Q: The target is bacterial V-type ATP synthase subunit E: MTANQDSTEKLREEILTDARTEGEKIIIRARQDAEAFLTNAAAEARGVRQERLDQARAEAARRSALILATVPMEADRFRAARIEALLESVHEEARQRLLAREGFEYNETMIGLASHAIRRMAGTAFTVKCSGMGKPATDNSLADEIASRVGRPVSITVSYEQDTTGDGVVIEDAEAHQIWDNRLLKRLERLWPDLRRQIALGAAFVAETESKGDNP

The starting nanobody, numbered sequentially like the target, is: QVQLQESGGGLVQAGGSLRLSCATSTHLSSIYAMAWFRQAPGKEREFVAVLRFIGGVPDYANSVKNRFTISRDNAKNTVYLQMNSLKPEDTAVYYCAAYLFLEDRLTPADVDNWGQGTQVTVSS

Co-folded model of the target and the binder:
């Protein structure tokens, strides 16, 4: 082996060593690039996942808020419908009981209605037109009963009339030409707006307690 | 004729409480409304509280609001006035009143039946 062969062998080993070193550097960079790619992809995937969860949570919150916002409006409509049904049922029941004279003494009620009206009227002479009563054969006692309850000196004439509109009394003041129509069904219709208001106020309180699960 | 009987009046210290009762001779269902009025010496009879039996919502004079409560017991045909945080200005004769008719304006002139009255005296 000559000195030139030893030099040639040494140069070959240096070239191969340099080639291995460059190869190792290439492999290290490739691994670093691959790890940076996977790290960035994992971070991006976590970002996309978090954004989708945030969107799903926002949508669930929006749907929940919509459902909760509509419950009070439907509850209010249900209460209103129940109050209207109650009012209609009470009105019709009152009509039926008045027609049937149920739950009151007819003659006593007529005396009370006539005397109540006359107490609130000016003057001293009145005609009380009774409907739905048979005329007593020999009787001024109805006029006397009314006058006694009025509590002032008054002259009362009772007229027994056949009336096509039904039961009750009509009171006329001969001096002032005032008329009080206390026929029972007419009286009910006249007073119904105020009665309806009072019933509805009571039913609104009951409807509030029913939202707690109790029924009146 | 409806008869009214008050009870529960008396002497009480300022800040104290009393409950007035008004028993009726008839079912409360035959009465439109019941009220309490009071009259101090030298004054006109003034409104205190009313309970309309239709709807059942009470109403009060401003001077007694939040201190007095009107209520009823249908089984006993009785109306109550619970008076709390009493003041010397509340000293008066208290009257129970009944209104029998739906068109009554709930004024003293429209009262159909009065009770006899019960004295309430609030000392300083």
């Amino acid at each position: 082996m000559t000195a030139n062969q030893d030099s040639t062998e040494k140069l070959r080993e240096e070239i191969l060593t340099d080639a291995r070193t460059e190869g190792e550097k290439i492999i290290i960079r490739a691994r670093q690039d691959a790890e940076a790619f996977l790290t960035n992809a994992a971070a991006e995937a976590r970002g996309v996942r978090q954004e989708r969860l945030d969107q799903a949570r926002a949508e669930a919150a929006r749907r929940s808020a919509l459902i909760l916002a509509t419950v009070p409006m439907e509850a209010d409509r249900f209460r209103a419908a129940r109050i209207e049904a109650l009012l209609e049922s009470v009105h019709e029941e009152a009509r039926q009981r008045l027609l049937a004279r149920e739950g009151f003494e007819y003659n006593e009620t007529m005396i009370g209605l006539a005397s109540h009206a006359i107490r609130r009227m000016a003057g001293t002479a009145f005609t009380v037109k009774c409907s739905g009563m048979g005329k007593p054969a020999t009787d001024n006692s109805l006029a006397d009963e009314i006058a006694s309850r009025v509590g002032r000196p008054v002259s009362i004439t009772v007229s027994y009339e056949q009336d096509t509109t039904g039961d009750g009394v009509v009171i006329e003041d001969a001096e002032a030409h005032q008329i009080w129509d206390n026929r029972l069904l007419k009286r009910l219709e006249r007073l119904w707006p105020d009665l309806r208001r009072q019933i509805a106020l009571g039913a609104a309180f009951v409807a509030e307690t029913e939202s707690k699960g109790d029924n009146p | 004729q409806v008869q009214l009987q008050e009870s529960g009046g008396g002497l009480v210290q300022a800040g104290g409480s009393l409950r007035l009762s008004c028993a009726t001779s008839t079912h409360l269902s035959s009465i439109y409304a019941m009220a309490w009025f009071r009259q101090a010496p030298g004054k006109e009879r003034e409104f205190v509280a009313v309970l309309r039996f239709i709807g059942g919502v009470p109403d009060y004079a401003n001077s007694v609001k939040n201190r007095f409560t009107i209520s009823r017991d249908n089984a006993k045909n009785t109306v109550y006035l619970q008076m709390n945080s009493l003041k010397p200005e509340d000293t008066a004769v208290y009257y129970c009143a009944a209104y029998l008719f739906l068109e009554d304006r709930l004024t003293p002139a429209d009262v159909d039946n009065w009770g006899q009255g019960t004295q309430v005296t609030v000392s300083s």

A: All structures and binding changes here come from a model's predictions of each variant's interface, not from measurement.

Q: What do the binder mutations F101L, E103F and D112S do?

A: Computed binding goes down sharply, and the binder has no reliable placement. Its F101 lay against target G112, L113 and H116, while its E103 and D112 paired with target R187 and R119. Losing a ring and both charges probably hurts, though their effects cannot be separated.

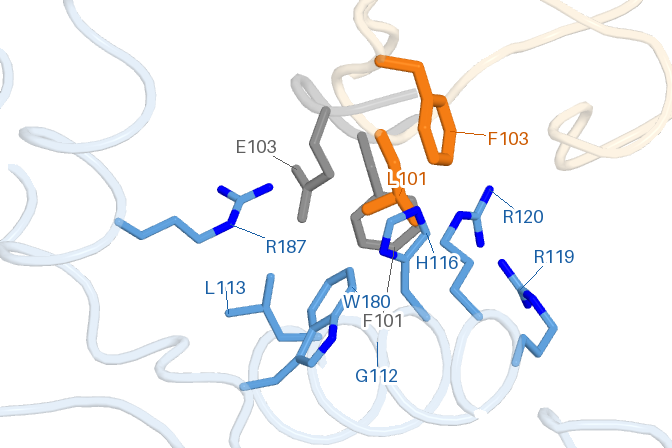
Binder F101L and E103F near target H116 and R187, with old side chains gray, new ones orange and target residues blue. Only one of the repeated predictions is pictured each time, with dashes for its possible hydrogen bonds; the text goes by what most predictions agree on, which may be fewer bonds.

Q: What about Y32V, G55P and F101Y?

A: This trial ranks worse. In a shifted pose, binder P55 meets target G202, and binder Y101 keeps the ring's contacts while hydrogen bonding to the target's G112 backbone. But valine cannot replace binder Y32's hydrogen bond to target Q198, which may contribute to the decline.

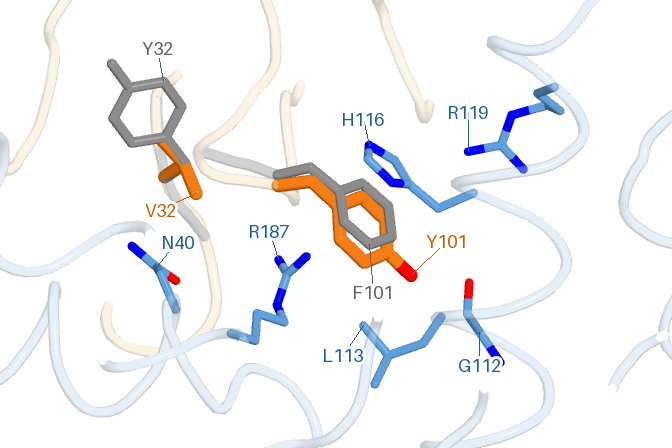
Binder F101Y and Y32V, with target G112, L113 and H116.

Q: And L102F, R105P and V111A?

A: Predicted affinity is about the same, so the starting design remains the template. Binder F102 keeps target L191 and trades L195 for D194, while the binder's A111 backbone bonds to target R119. Binder E103 leaves target R187 and takes over H116 and R120 from binder D104, so gains and losses may cancel.

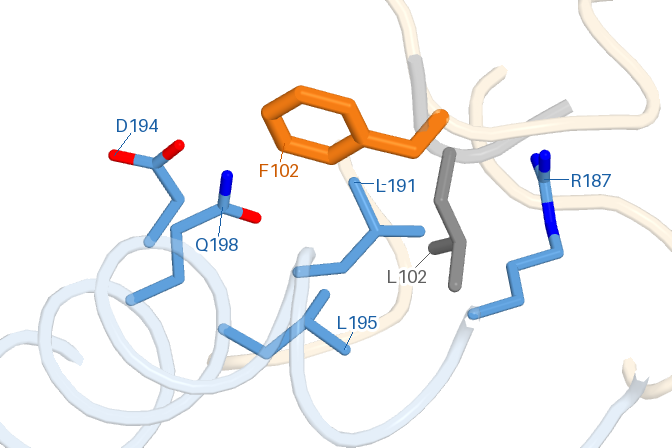
Binder L102F beside target L191, D194 and L195.

Q: How do I54L, G55M and D110L fare?

A: They are predicted to weaken binding greatly, leaving the pose uncertain. Leucine cannot form binder D110's salt bridge with target R120. The CDR2 mutations also reshape the side chain against target L195 and add bulk near Q198 and G202. Any of these could matter.

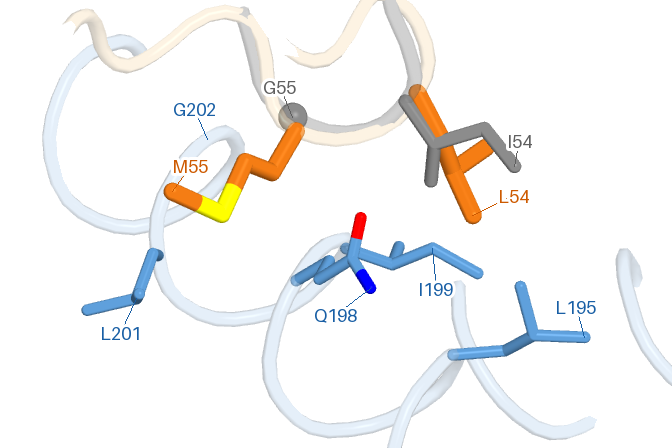
Binder I54L and G55M near target L195, Q198 and G202.

Q: What happens with V57I, L102P and D104P?

A: Computed binding goes up, and this becomes the template. The pose shifts, with binder I57 reaching target F205 as well as L201. Both CDR3 prolines rest against target L191, and the binder's P102 backbone bonds to target R187. Binder D104's links to target H116 and R120 disappear, but binder E103 and D112 now bond to that histidine. Proline restricts the backbone, so it may hold the loop in a suitable shape.

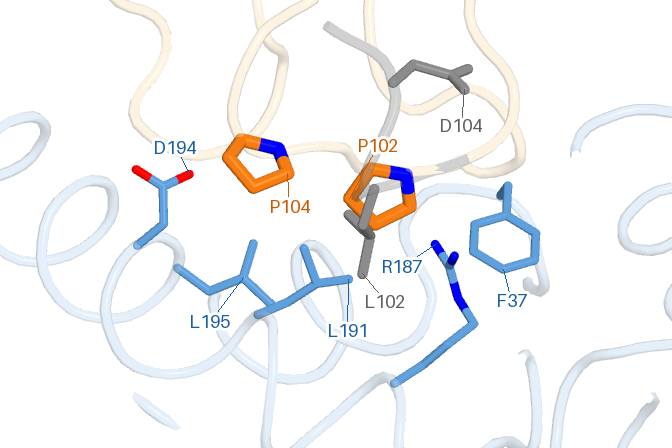
Binder L102P and D104P beside target R187, L191 and L195.

Q: What follows from S30R, D59N and P104Q?

A: Predicted affinity is much lower, with no dependable pose. Binder S30 only grazed target T39, and binder D59 had no lasting partner. Replacing the compact P104 against target L191 with flexible, polar glutamine is one plausible cause.

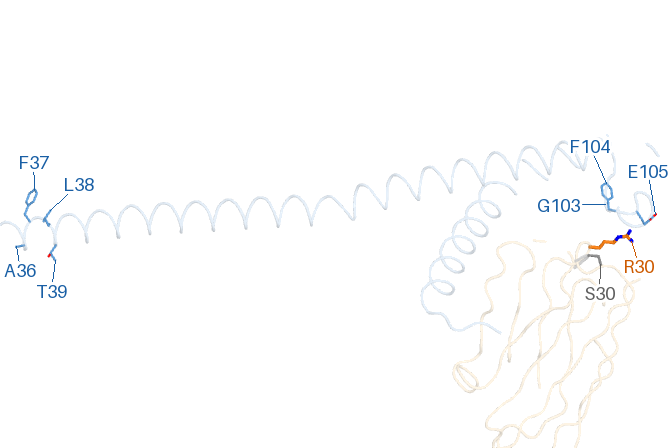
Binder S30R near target F37 and T39.

Q: How about I31M, Y32F and V111L?

A: The variant ranks worse. Without the hydroxyl, binder F32 loses the hydrogen bond to target Q198 and sits against L195. Binder I54 also leaves that glutamine as the pose moves. The other mutations gain no contacts, suggesting that the hold on target Q198 matters.

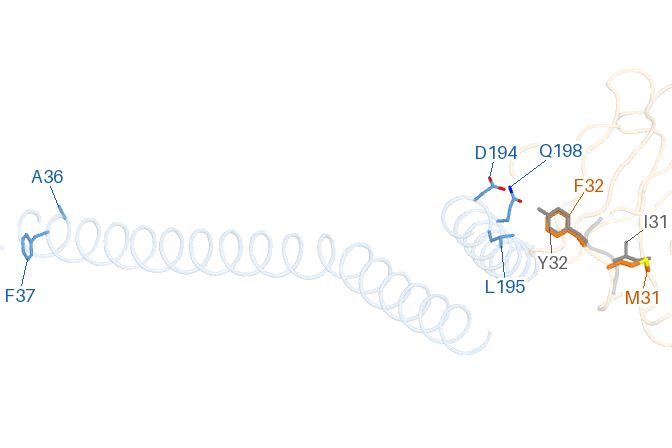
Binder Y32F and I31M near target L195 and Q198.

Q: What do L28Y, L100I and F101G give?

A: Computed binding falls steeply, and the complex is poorly defined. Neither binder leucine had a steady target partner. The likelier cause is F101G, which removes the ring covering target G112, L113 and H116 and may loosen the loop.

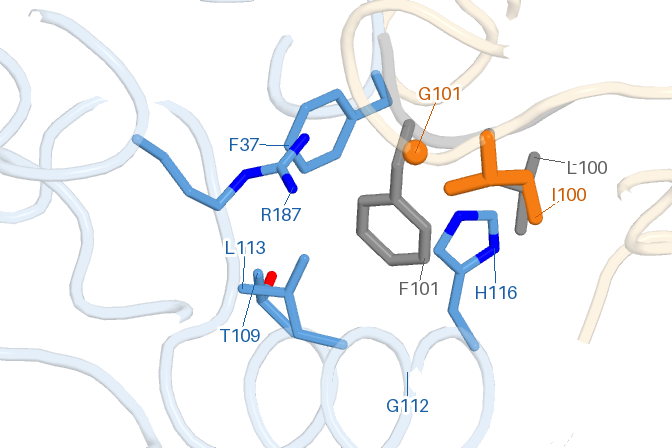
Binder F101G and L100I, with target G112, L113 and H116.

Q: And Y32N, F101R and D112Y?

A: These rank far worse, without a trustworthy pose. They shorten the binder side chain that reached target Q198, replace the ring at L113 with a positive charge, and remove the acid paired with R119. That charge shift probably suits this arginine-rich target surface poorly.

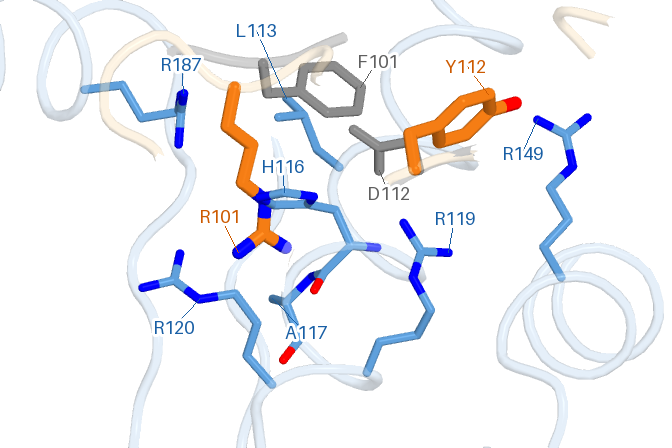
Binder F101R and D112Y near target L113, H116 and R119.

Q: What is the effect of P58G, L100I and R105S?

A: They are predicted to strengthen binding and are carried into the template. The pose shifts, but none of these positions steadily touches the target before or after, so direct contacts do not explain the gain.

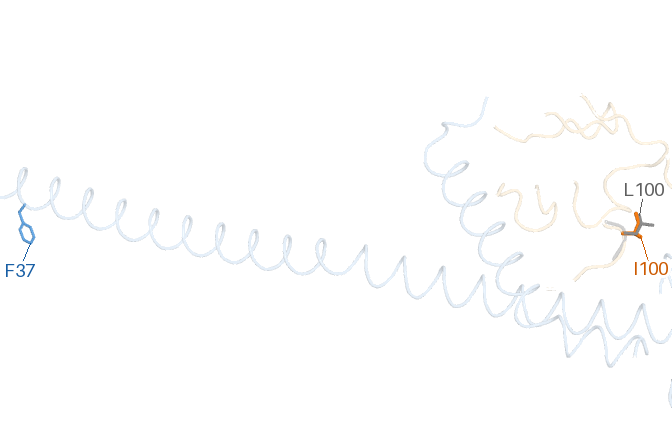
Binder L100I with target F37.

Q: What comes of G55F, F101Y and A109E?

A: Computed binding goes down a long way. Binder F55 settles against target Q198 and I199 while binder I54 loses both, suggesting that the new ring displaces its neighbor. Binder Y101 keeps the old ring's contacts, and binder E109 merely brushes target R120.

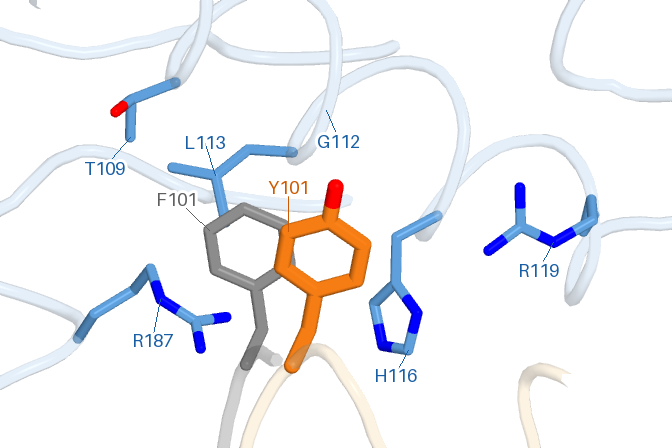
Binder F101Y beside target G112, L113 and H116.

Q: Suppose F101Y comes with P102I and P104D?

A: Predicted affinity is lower. Binder Y101 retains its packing, and binder I102 keeps target R187 and L191 while adding L195. However, binder D104 now lies near target D194, where like charges may repel, although it had favorable partners in the starting pose. Losing both prolines may also relax the loop.

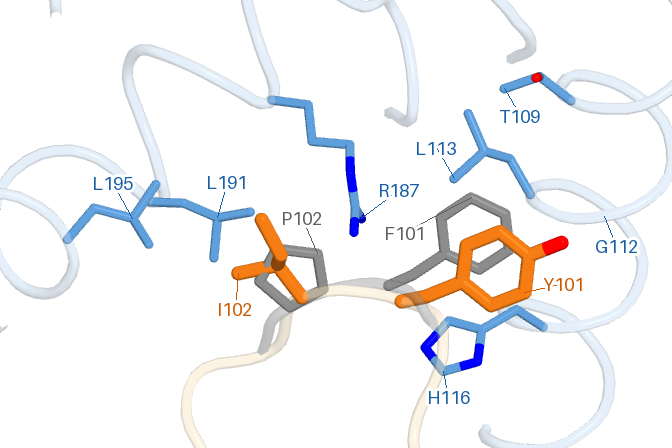
Binder F101Y and P102I near target H116, R187 and L191.

Q: Where do I54T, I57V and D112K land?

A: They rank far worse, and the binder's position is unclear. The CDR2 mutations trim the hydrophobic side chains that met target Q198, I199 and L201. D112K reverses the charge facing target R119, probably turning attraction into repulsion.

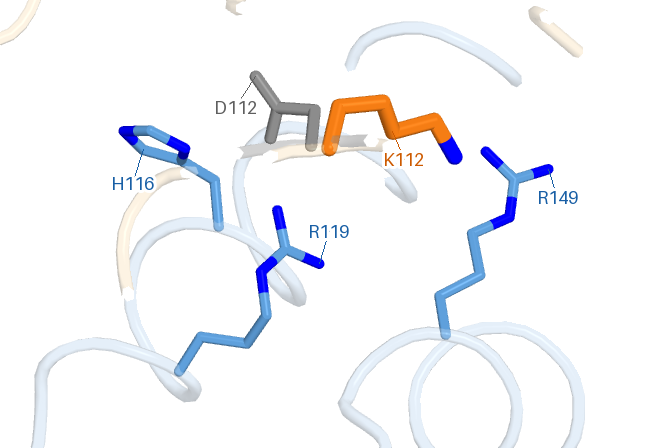
Binder D112K near target H116, R119 and R149.

Q: What about G55F, F101R and V111T?

A: This trial is predicted to weaken binding severely, with no convincing pose. Binder V111 only skimmed target R119, so suspicion falls more on the added bulk near target Q198 and the arginine replacing the ring at target L113 and H116.

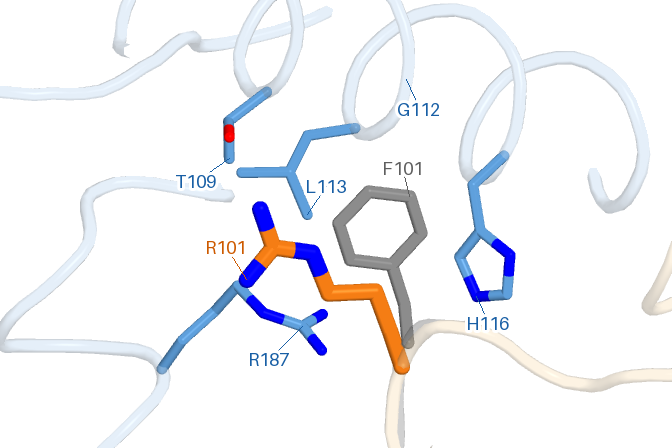
Binder F101R beside target L113, H116 and R187.

Q: How do Y32R, G55Y and P104A compare?

A: Computed binding drops heavily, and no pose is reliable. The binder gives up the tyrosine bonded to target Q198 and the proline against L191, while gaining a large ring near target G202. Each could contribute.

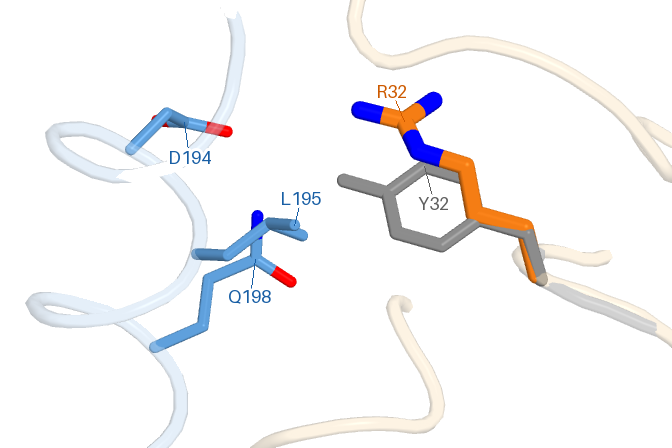
Binder Y32R near target D194, L195 and Q198.

Q: And Y99I, I100L and P108E?

A: Predicted affinity is higher, and these mutations are kept, restoring the original L100. None makes steady target contact, so the benefit seems indirect. In the shifted pose, binder A109 lies against target R119 and bonds to it through the backbone, while binder D110 replaces E103 and D112 as the hydrogen-bond partner of target H116.

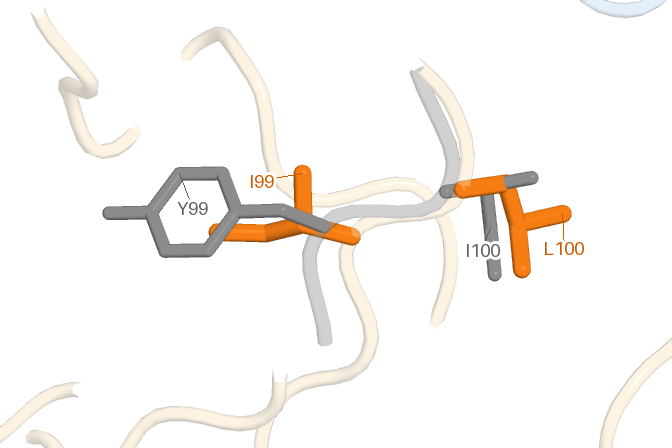
Binder I100L and Y99I, with no target residue close enough to draw.

Q: Which design ranks best overall?

A: That last template, which ranks far better than the start and has a confidently predicted interface. It carries V57I, P58G, Y99I, L102P, D104P, R105S and P108E: QVQLQESGGGLVQAGGSLRLSCATSTHLSSIYAMAWFRQAPGKEREFVAVLRFIGGIGDYANSVKNRFTISRDNAKNTVYLQMNSLKPEDTAVYYCAAILFPEPSLTEADVDNWGQGTQVTVSS

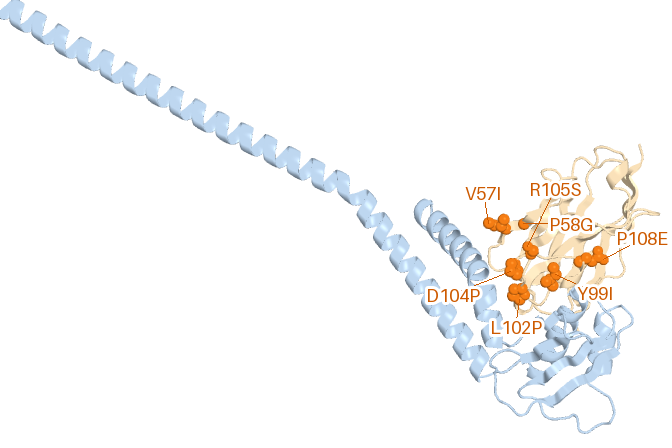
The whole final complex, with the target pale blue, the binder pale orange and side chains that differ from the start as orange spheres.

Q: What does this target want from a binder?

A: The mutations came in groups, so individual preferences are inferences. In the binder's CDR3, the predictions favor phenylalanine at 101 against target G112, L113 and H116, and prolines at 102 and 104 against target L191. They also favor acids facing the target's arginines: binder E103 with R187 and R190, binder D110 with R120, and binder D112 with R119. The binder's backbone at 105, 109 and 111 adds hydrogen bonds to that patch.

Around target Q198 and I199, they favor a hydrogen-bonding tyrosine at binder position 32, hydrophobic isoleucine at 54 and glycine at 55. The changes to avoid, on these predictions, are adding bulk at 55, removing the arginine-facing acids, and replacing binder Y32, P104 or F101, where even variants carrying tyrosine consistently rank worse.